# A minibinder for DNA recombination-mediator protein A

Our starting design is an 83-residue minibinder that rests two helices against DNA recombination-mediator protein A and pairs a strand with one of the target's own.

The target: MSQSIDLINNIDTLAQELATIQQTGSKRIAMLGSRHVPITHQNLIEMMTYALVLAGNRIITSGATGINSAAIKGAMRADPNALTVILPQSLERQPLESRQQLEQVMHLVENPSNDGLSLAEASYLCNKEIISRCQQLICFAYHDSRTLLQTCRDAEEQRKVVTLFYFD

The starting binder: SLDDLLAELFDIDKDSDEFKKLKAILIAFLALTSLAAEANVFVVYDDKDDQFSFARRPGNAKIDLKADDIEKAQEKIEELAKQ

Co-folded model of the target and the binder:
Amino acid sequence: MSQSIDLINNIDTLAQELATIQQTGSKRIAMLGSRHVPITHQNLIEMMTYALVLAGNRIITSGATGINSAAIKGAMRADPNALTVILPQSLERQPLESRQQLEQVMHLVENPSNDGLSLAEASYLCNKEIISRCQQLICFAYHDSRTLLQTCRDAEEQRKVVTLFYFD
Amino acid sequence: SLDDLLAELFDIDKDSDEFKKLKAILIAFLALTSLAAEANVFVVYDDKDDQFSFARRPGNAKIDLKADDIEKAQEKIEELAKQ
């Protein structure tokens, strides 16, 4: 007779379970996603990223609002040394509210040579750099986010592991 | 603790049914992320029906994943990885 097992009683053991599931090796995980997402989803991403860093992973993301900002919060809460943020342009080009968060990031990579490009062009180059540095891309796409879906296809073509959470 | 942080971020009681559901969703996301990495399986979450679907190269399979079905989702992902 097959058995239904409720194996999870306490979130405090979650990091130990993740380390067992993900194996012991450190992974470089890119976290990218939509800017306009509900706060409840942002809170889940913050928690998820926190747990991933506690399990020994490193996080690479960009500086946009929404999912990327939530990933920054979660990684910073766990271990700021495990977080790298790559900006499409200079920090000066970021909106004021994003700048306040980004100024606290220990490993911030700016791309001021791209300040003359459109944000779309700069973001495309930035996304390609982010996925080139990762072993896995975790993407949270909301609505018809064609740019994020293209980034997922680019990562798959580069033989990265892609995990896509699509919110419709 | 992770429980305290979850309760704080969502402003909910750790003894509530809502806390239990959110914790199970978080665990499902983390478990699926790890299993997909091991199995090289494309995971799609559809929040309209609160369902996960999983794809390997030729097609998609959907699993109706709820908080208490994490073991079933894990088994399904492992099954897809063998294809």

The binder's first helix lies along the target helix bearing Asn43, Met47 and Tyr50. Its second helix covers a nonpolar patch around target Met48, and its first strand makes backbone hydrogen bonds to target Leu164 and Tyr166.

Every structure and outcome here is computed by comparing predicted interfaces, and none is measured. Each candidate is built from the best design so far, the incumbent, and judged against it.

## Thr33Ile

We begin with Thr33Ile in the second helix. The threonine touches target Met48 and Ile138, with a backbone hydrogen bond to Gln136. Predicted affinity goes up, and this candidate becomes the incumbent.

Isoleucine keeps the hydrogen bond and sits against target Ile138 and Phe165. Trading a hydroxyl for hydrocarbon probably suits these greasy neighbours.

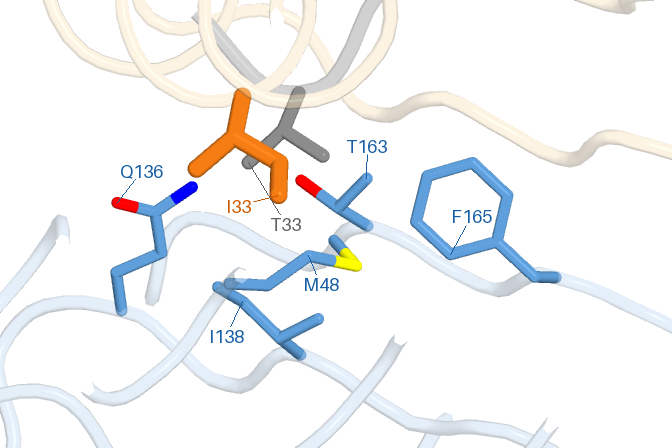
Thr33Ile, with the old side chain gray, the new one orange, and target Met48, Gln136, Ile138 and Phe165 blue. Each close-up shows one of several predicted models, with close polar atoms joined by dashes; the description keeps to bonds found in a majority of the models.

## Leu26Met, Ala37Gln, Asp50Ser and Gln74Tyr

In the second helix, Leu26 meets target Leu44, Met47 and Met48, and Ala37 meets target Lys27. Binder Asp50 and Gln74 have no lasting partners across the interface. Introduced together, these substitutions are a setback for predicted binding.

The binder shifts. Gln37 hydrogen-bonds to target Gln136, but Met26 retains only Met47, and binder Ile27 leaves target Leu14. Thinner nonpolar packing may be responsible, though we cannot blame any single substitution.

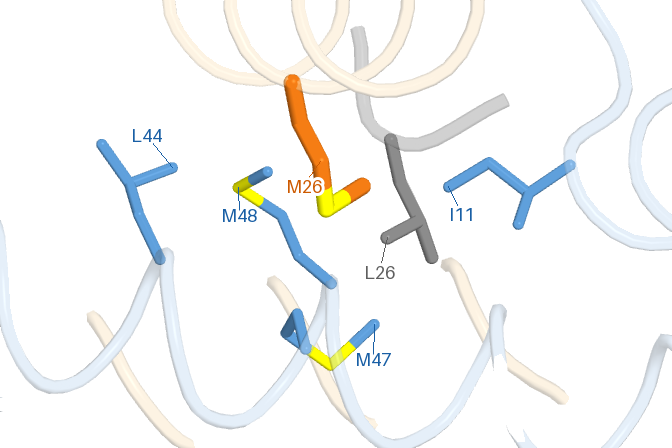
Leu26Met beside target Leu44, Met47 and Met48.

## Leu26Phe

Now Leu26Phe alone replaces that leucine against target Leu44, Met47 and Met48. Compared with the incumbent, modelled binding is weaker.

The ring reaches target Ala51 but gives up Leu44, as methionine did. Leucine's shape seems the better fit.

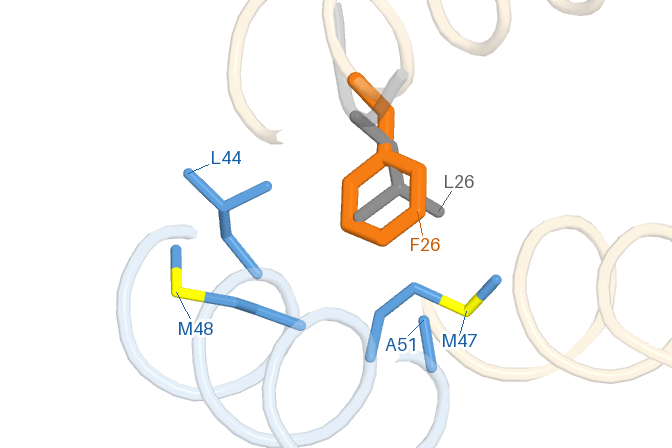
Leu26Phe among target Leu44, Met47, Met48 and Ala51.

## Leu9Asp

Leu9, in the first helix, lies against target Asn43, Glu46 and Met47, with a backbone hydrogen bond to Asn43. When you put Leu9Asp into the binder, predicted affinity falls sharply.

No reliable arrangement of the complex emerges, so we have no new contacts to read. Plausibly, aspartate both uncovers Met47 and repels Glu46.

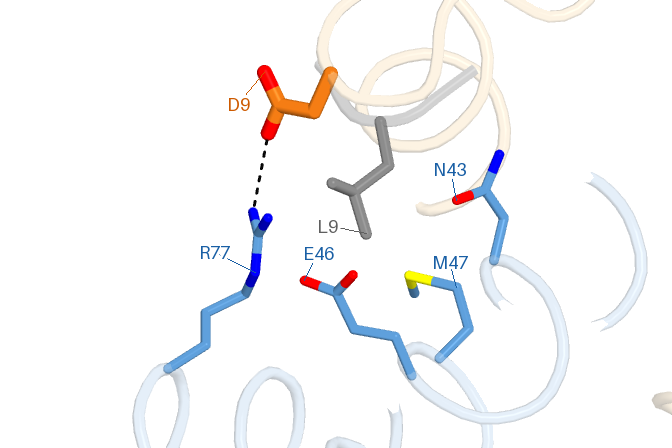
Leu9Asp with target Asn43, Glu46, Met47 and Arg77.

## Leu5Glu and Phe42Lys

Leu5, in the first helix, touches target Met47, Tyr50 and Arg77. Phe42, on the first strand, touches target Glu156 and Val162. If Leu5Glu and Phe42Lys go ahead, the incumbent is expected to be outperformed, so both carry forward.

The binder resettles, with salt bridges from Glu5 to target Arg77 and from Lys42 to target Glu156. Complementing those charges probably helps, although we cannot divide the credit.

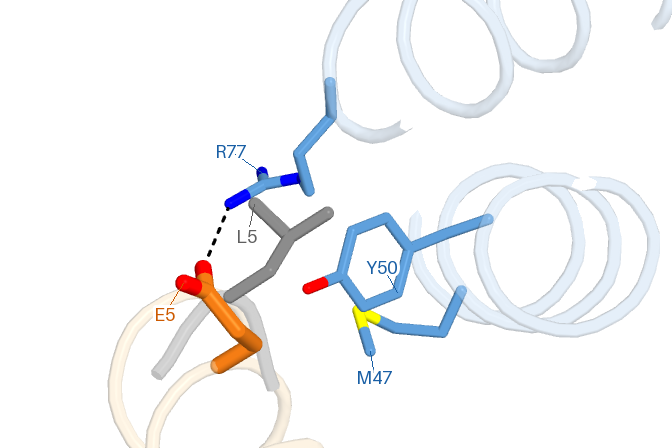
Leu5Glu near target Met47, Tyr50 and Arg77.

## Leu2Phe, Phe10Arg, Ala37Val and Asn40Gln

In the first helix, Leu2 touches target Tyr50, and Phe10 covers target Thr40, Asn43 and Leu44. Binder Ala37 meets target Lys27, while the loop residue Asn40 grazes target Val161. With all four replaced, predicted affinity goes down.

In the shifted complex, Phe2 finds target Leu14, Met47 and Ala51, Val37 adds Gln136, and Gln40 still only grazes Val161. Arg10 keeps just Asn43. Losing an aromatic cover over Leu44 is a reasonable suspect, but it is not isolated here.

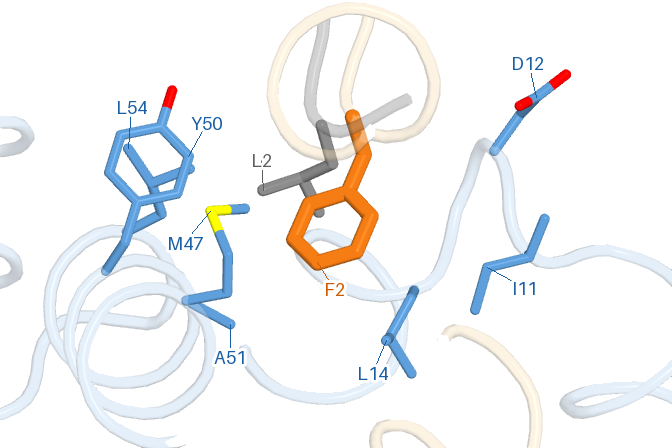
Leu2Phe with target Leu14, Met47, Tyr50 and Ala51.

## Leu30Ala

Leu30 projects from the second helix toward target Met48, Ala51 and Leu52. Introduced into this binder, Leu30Ala is a major setback for computed binding.

The binder can no longer be placed with confidence. Alanine is probably too short to fill this hydrophobic space.

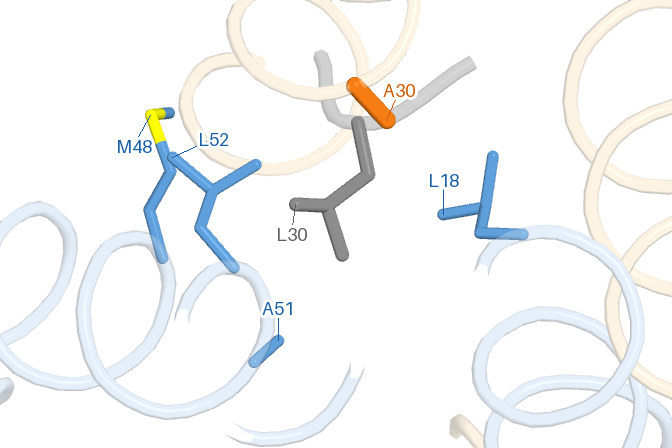
Leu30Ala overlaid on the incumbent's pose, with target Leu18, Met48, Ala51 and Leu52.

## Leu6Ala and Glu38Arg

Leu6, in the first helix, touches target Met47, and Glu38, in the second, touches target Ile21. Against the incumbent, Leu6Ala with Glu38Arg is predicted to be about equivalent, and neither is kept.

Ala6 still reaches Met47, while Arg38 has no stable partner. Elsewhere, binder Asp46 gains a hydrogen bond to target His143 as some second-helix packing disappears. These changes may cancel out.

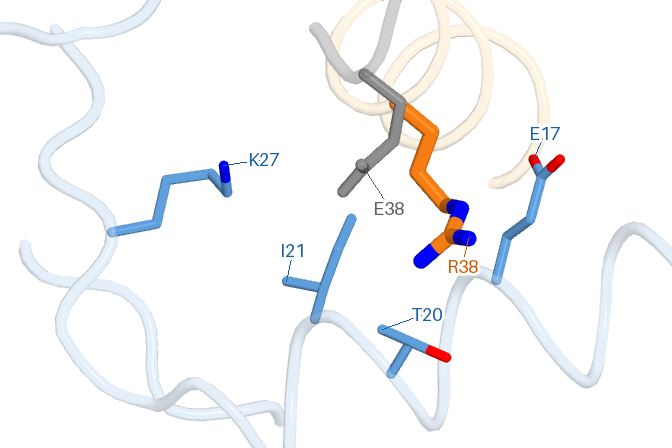
Glu38Arg with target Glu17, Thr20, Ile21 and Lys27.

## Ile33Leu

Back at binder position 33, isoleucine now contacts target Met48 and Ile138 and keeps its backbone bond to Gln136. When you put in its isomer, leucine, modelled affinity drops steeply.

Leucine preserves those contacts and adds target Thr163, so its immediate contacts don't explain the drop. But the binder moves, and Glu5 loses its packing against target Met47 and Tyr50. Threonine and isoleucine both branch next to the backbone, and perhaps that shape helps seat the helix.

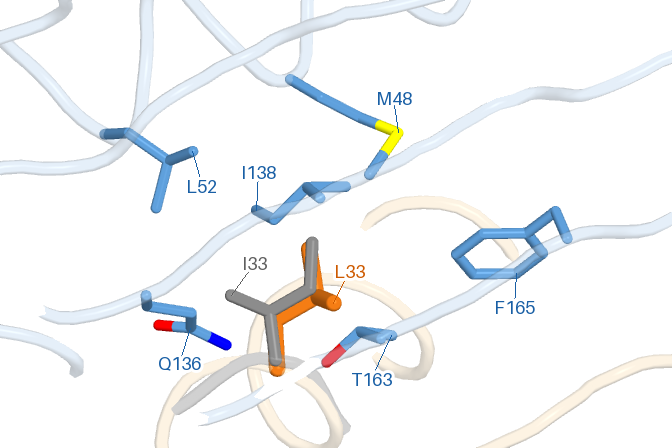
Ile33Leu among target Met48, Gln136, Ile138 and Thr163.

## Lys20Asp

Lys20, in the second helix, makes no persistent contact with the target. If Lys20Asp goes ahead, the incumbent is expected to remain the better binder.

Aspartate finds no partner either. Binder Leu32 loses target Phe165 and Ala37 loses Lys27, while Leu30 gains Leu14, so the effect may be indirect.

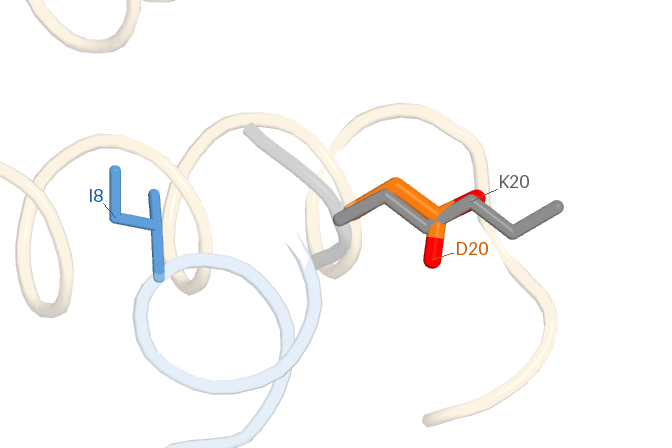
Lys20Asp with target Ile8.

## Lys20His

Lys20His gives that same unengaged position a mostly neutral ring. The affinity prediction points down.

Histidine also stays clear of the target, while the binder shifts and its Leu32 again loses target Phe165. Charge reversal cannot account for both results. Losing lysine's positive charge or helix preference might, but the contacts don't settle it.

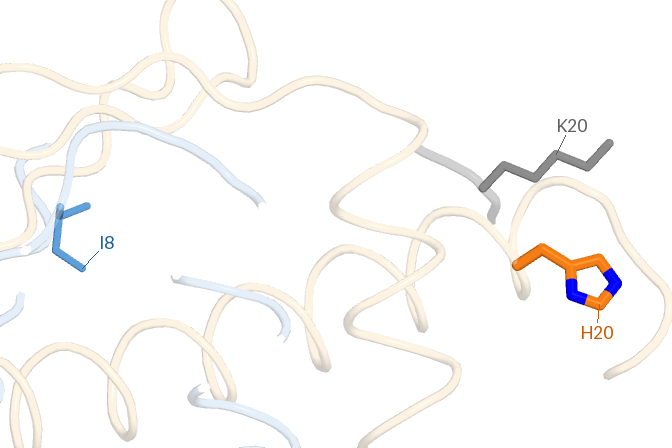
Lys20His with target Ile8.

## Leu2Phe

Here Leu2Phe comes alone, replacing the leucine against target Tyr50. Introduced this way, it improves predicted binding and joins the incumbent.

The ring spans target Met47, Tyr50 and Ala51, and binder Glu5 gains a hydrogen bond to Tyr50. Broader nonpolar coverage probably helps. Notice how a useful substitution can go unseen in a group that fares worse.

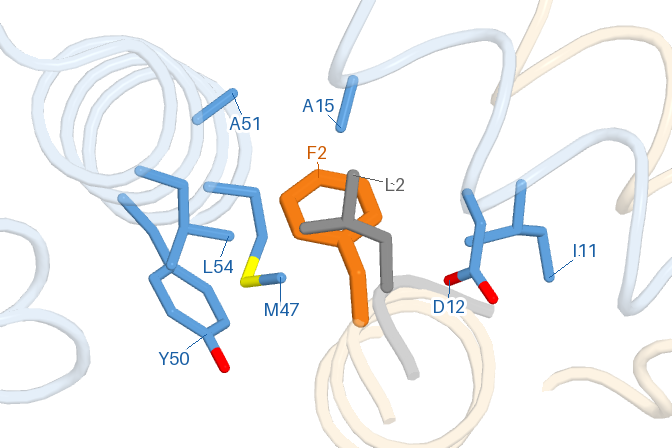
Leu2Phe beside target Met47, Tyr50, Ala51 and Leu54.

## Arg57Met

Arg57, in a binder loop, rests against target Arg159, positive beside positive. Arg57Met versus the incumbent is about even in modelled binding, so the incumbent stays.

Methionine touches target Glu156 and Arg159 without that repulsion. However, the binder shifts, losing contacts at target Tyr166 and Phe167, which may offset any relief.

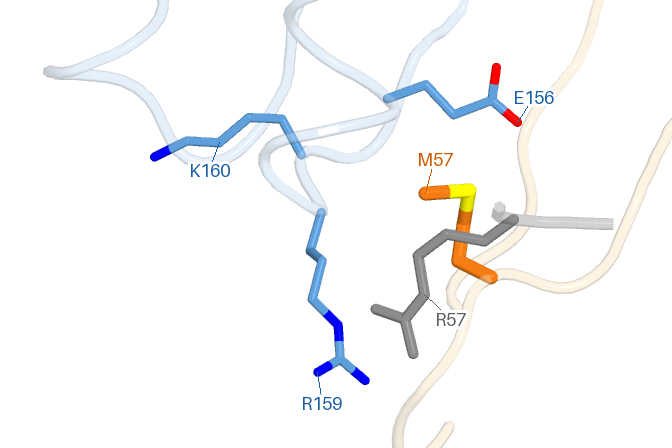
Arg57Met near target Glu156, Arg159 and Lys160.

## Arg57Glu

Arg57Glu instead reverses the charge beside target Arg159. When you put it in, predicted affinity holds roughly steady, and the incumbent is unchanged.

Glutamate ends up against target Glu156, apparently exchanging one like-charge pairing for another.

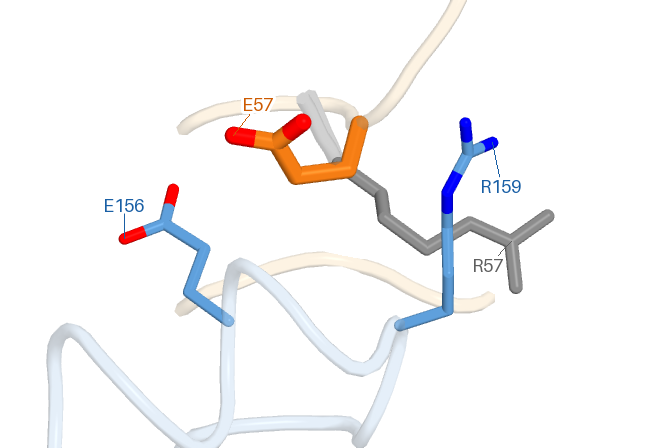
Arg57Glu near target Glu156 and Arg159.

## Leu6Phe, Ile27Asp, Ala37Trp and Arg57Met

Binder Leu6 touches target Met47, and Ile27 touches target Leu14. Ala37 only brushes target Gln136 and Val161, and Arg57 still neighbours target Arg159. If these substitutions go ahead, the incumbent is predicted to be overtaken, and all four carry forward.

The binder repositions, with Trp37 spreading across target Lys27, Gln135, Gln136 and Val161. Phe6 keeps Met47, Met57 meets Glu156, and Asp27 disengages. Tryptophan's broad face is an attractive explanation, but only Arg57Met has been tried alone, and it made little difference.

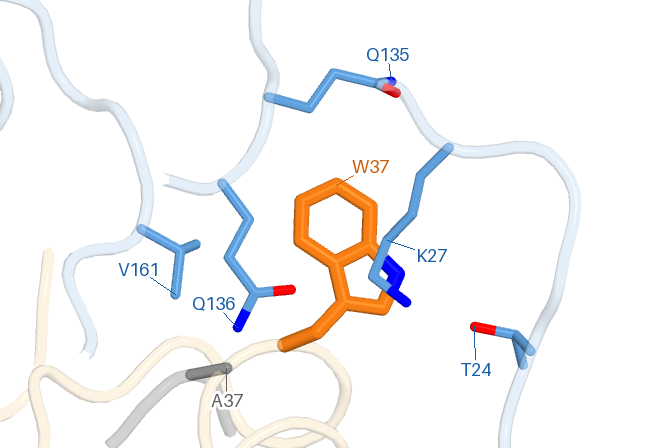
Ala37Trp with target Lys27, Gln135, Gln136 and Val161.

## Phe29Met and Val43Ile

Phe29, in the second helix, contacts target Leu44, Met48 and Phe165. Binder Val43 pairs its backbone with target Val162 and Leu164 and touches Thr163. With Phe29Met and Val43Ile, predicted affinity is essentially flat, and neither is kept.

After a shift, Met29 lies against target Met48, Phe140 and Phe165, and Ile43 preserves the strand pairing. Both probably do much the same job as before.

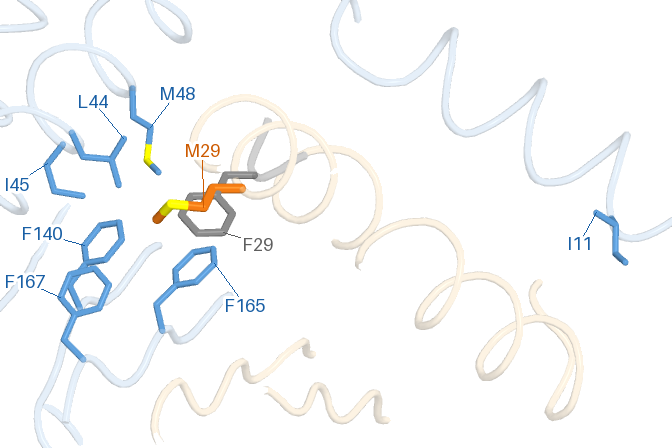
Phe29Met among target Leu44, Met48, Phe140 and Phe165.

## The resulting design

The overall best carries Leu2Phe, Leu5Glu, Leu6Phe, Ile27Asp, Thr33Ile, Ala37Trp, Phe42Lys and Arg57Met. It is predicted to bind far better than the start, with a confidently modelled interface.

Its sequence: SFDDEFAELFDIDKDSDEFKKLKAILDAFLALISLAWEANVKVVYDDKDDQFSFARMPGNAKIDLKADDIEKAQEKIEELAKQ

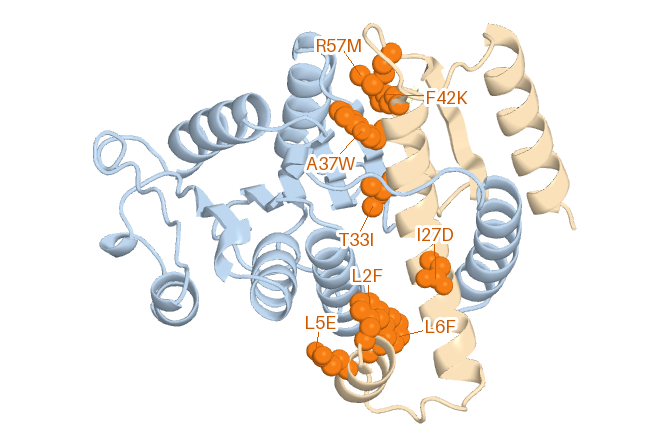
The whole final complex, target pale blue and binder pale orange, with side chains that differ from the start as orange spheres.

So what does this target want? The predictions favor hydrophobic side chains over its Met47 and Met48 region: leucine at binder positions 9, 26 and 30, isoleucine at 33, and phenylalanine at 2 and probably 10. Position 29 seems to accept phenylalanine or methionine.

Around that core, they favor keeping the strand pairing through binder Val43 and Tyr45. On the evidence of grouped substitutions, they also favor Glu5 facing target Arg77, Lys42 facing target Glu156, and a broad aromatic at binder position 37.

They disfavor aspartate at binder position 9, shrinking Leu30, reshaping Leu26 or Ile33, and replacing Lys20 with aspartate or histidine, even though that lysine makes no lasting contact with the target.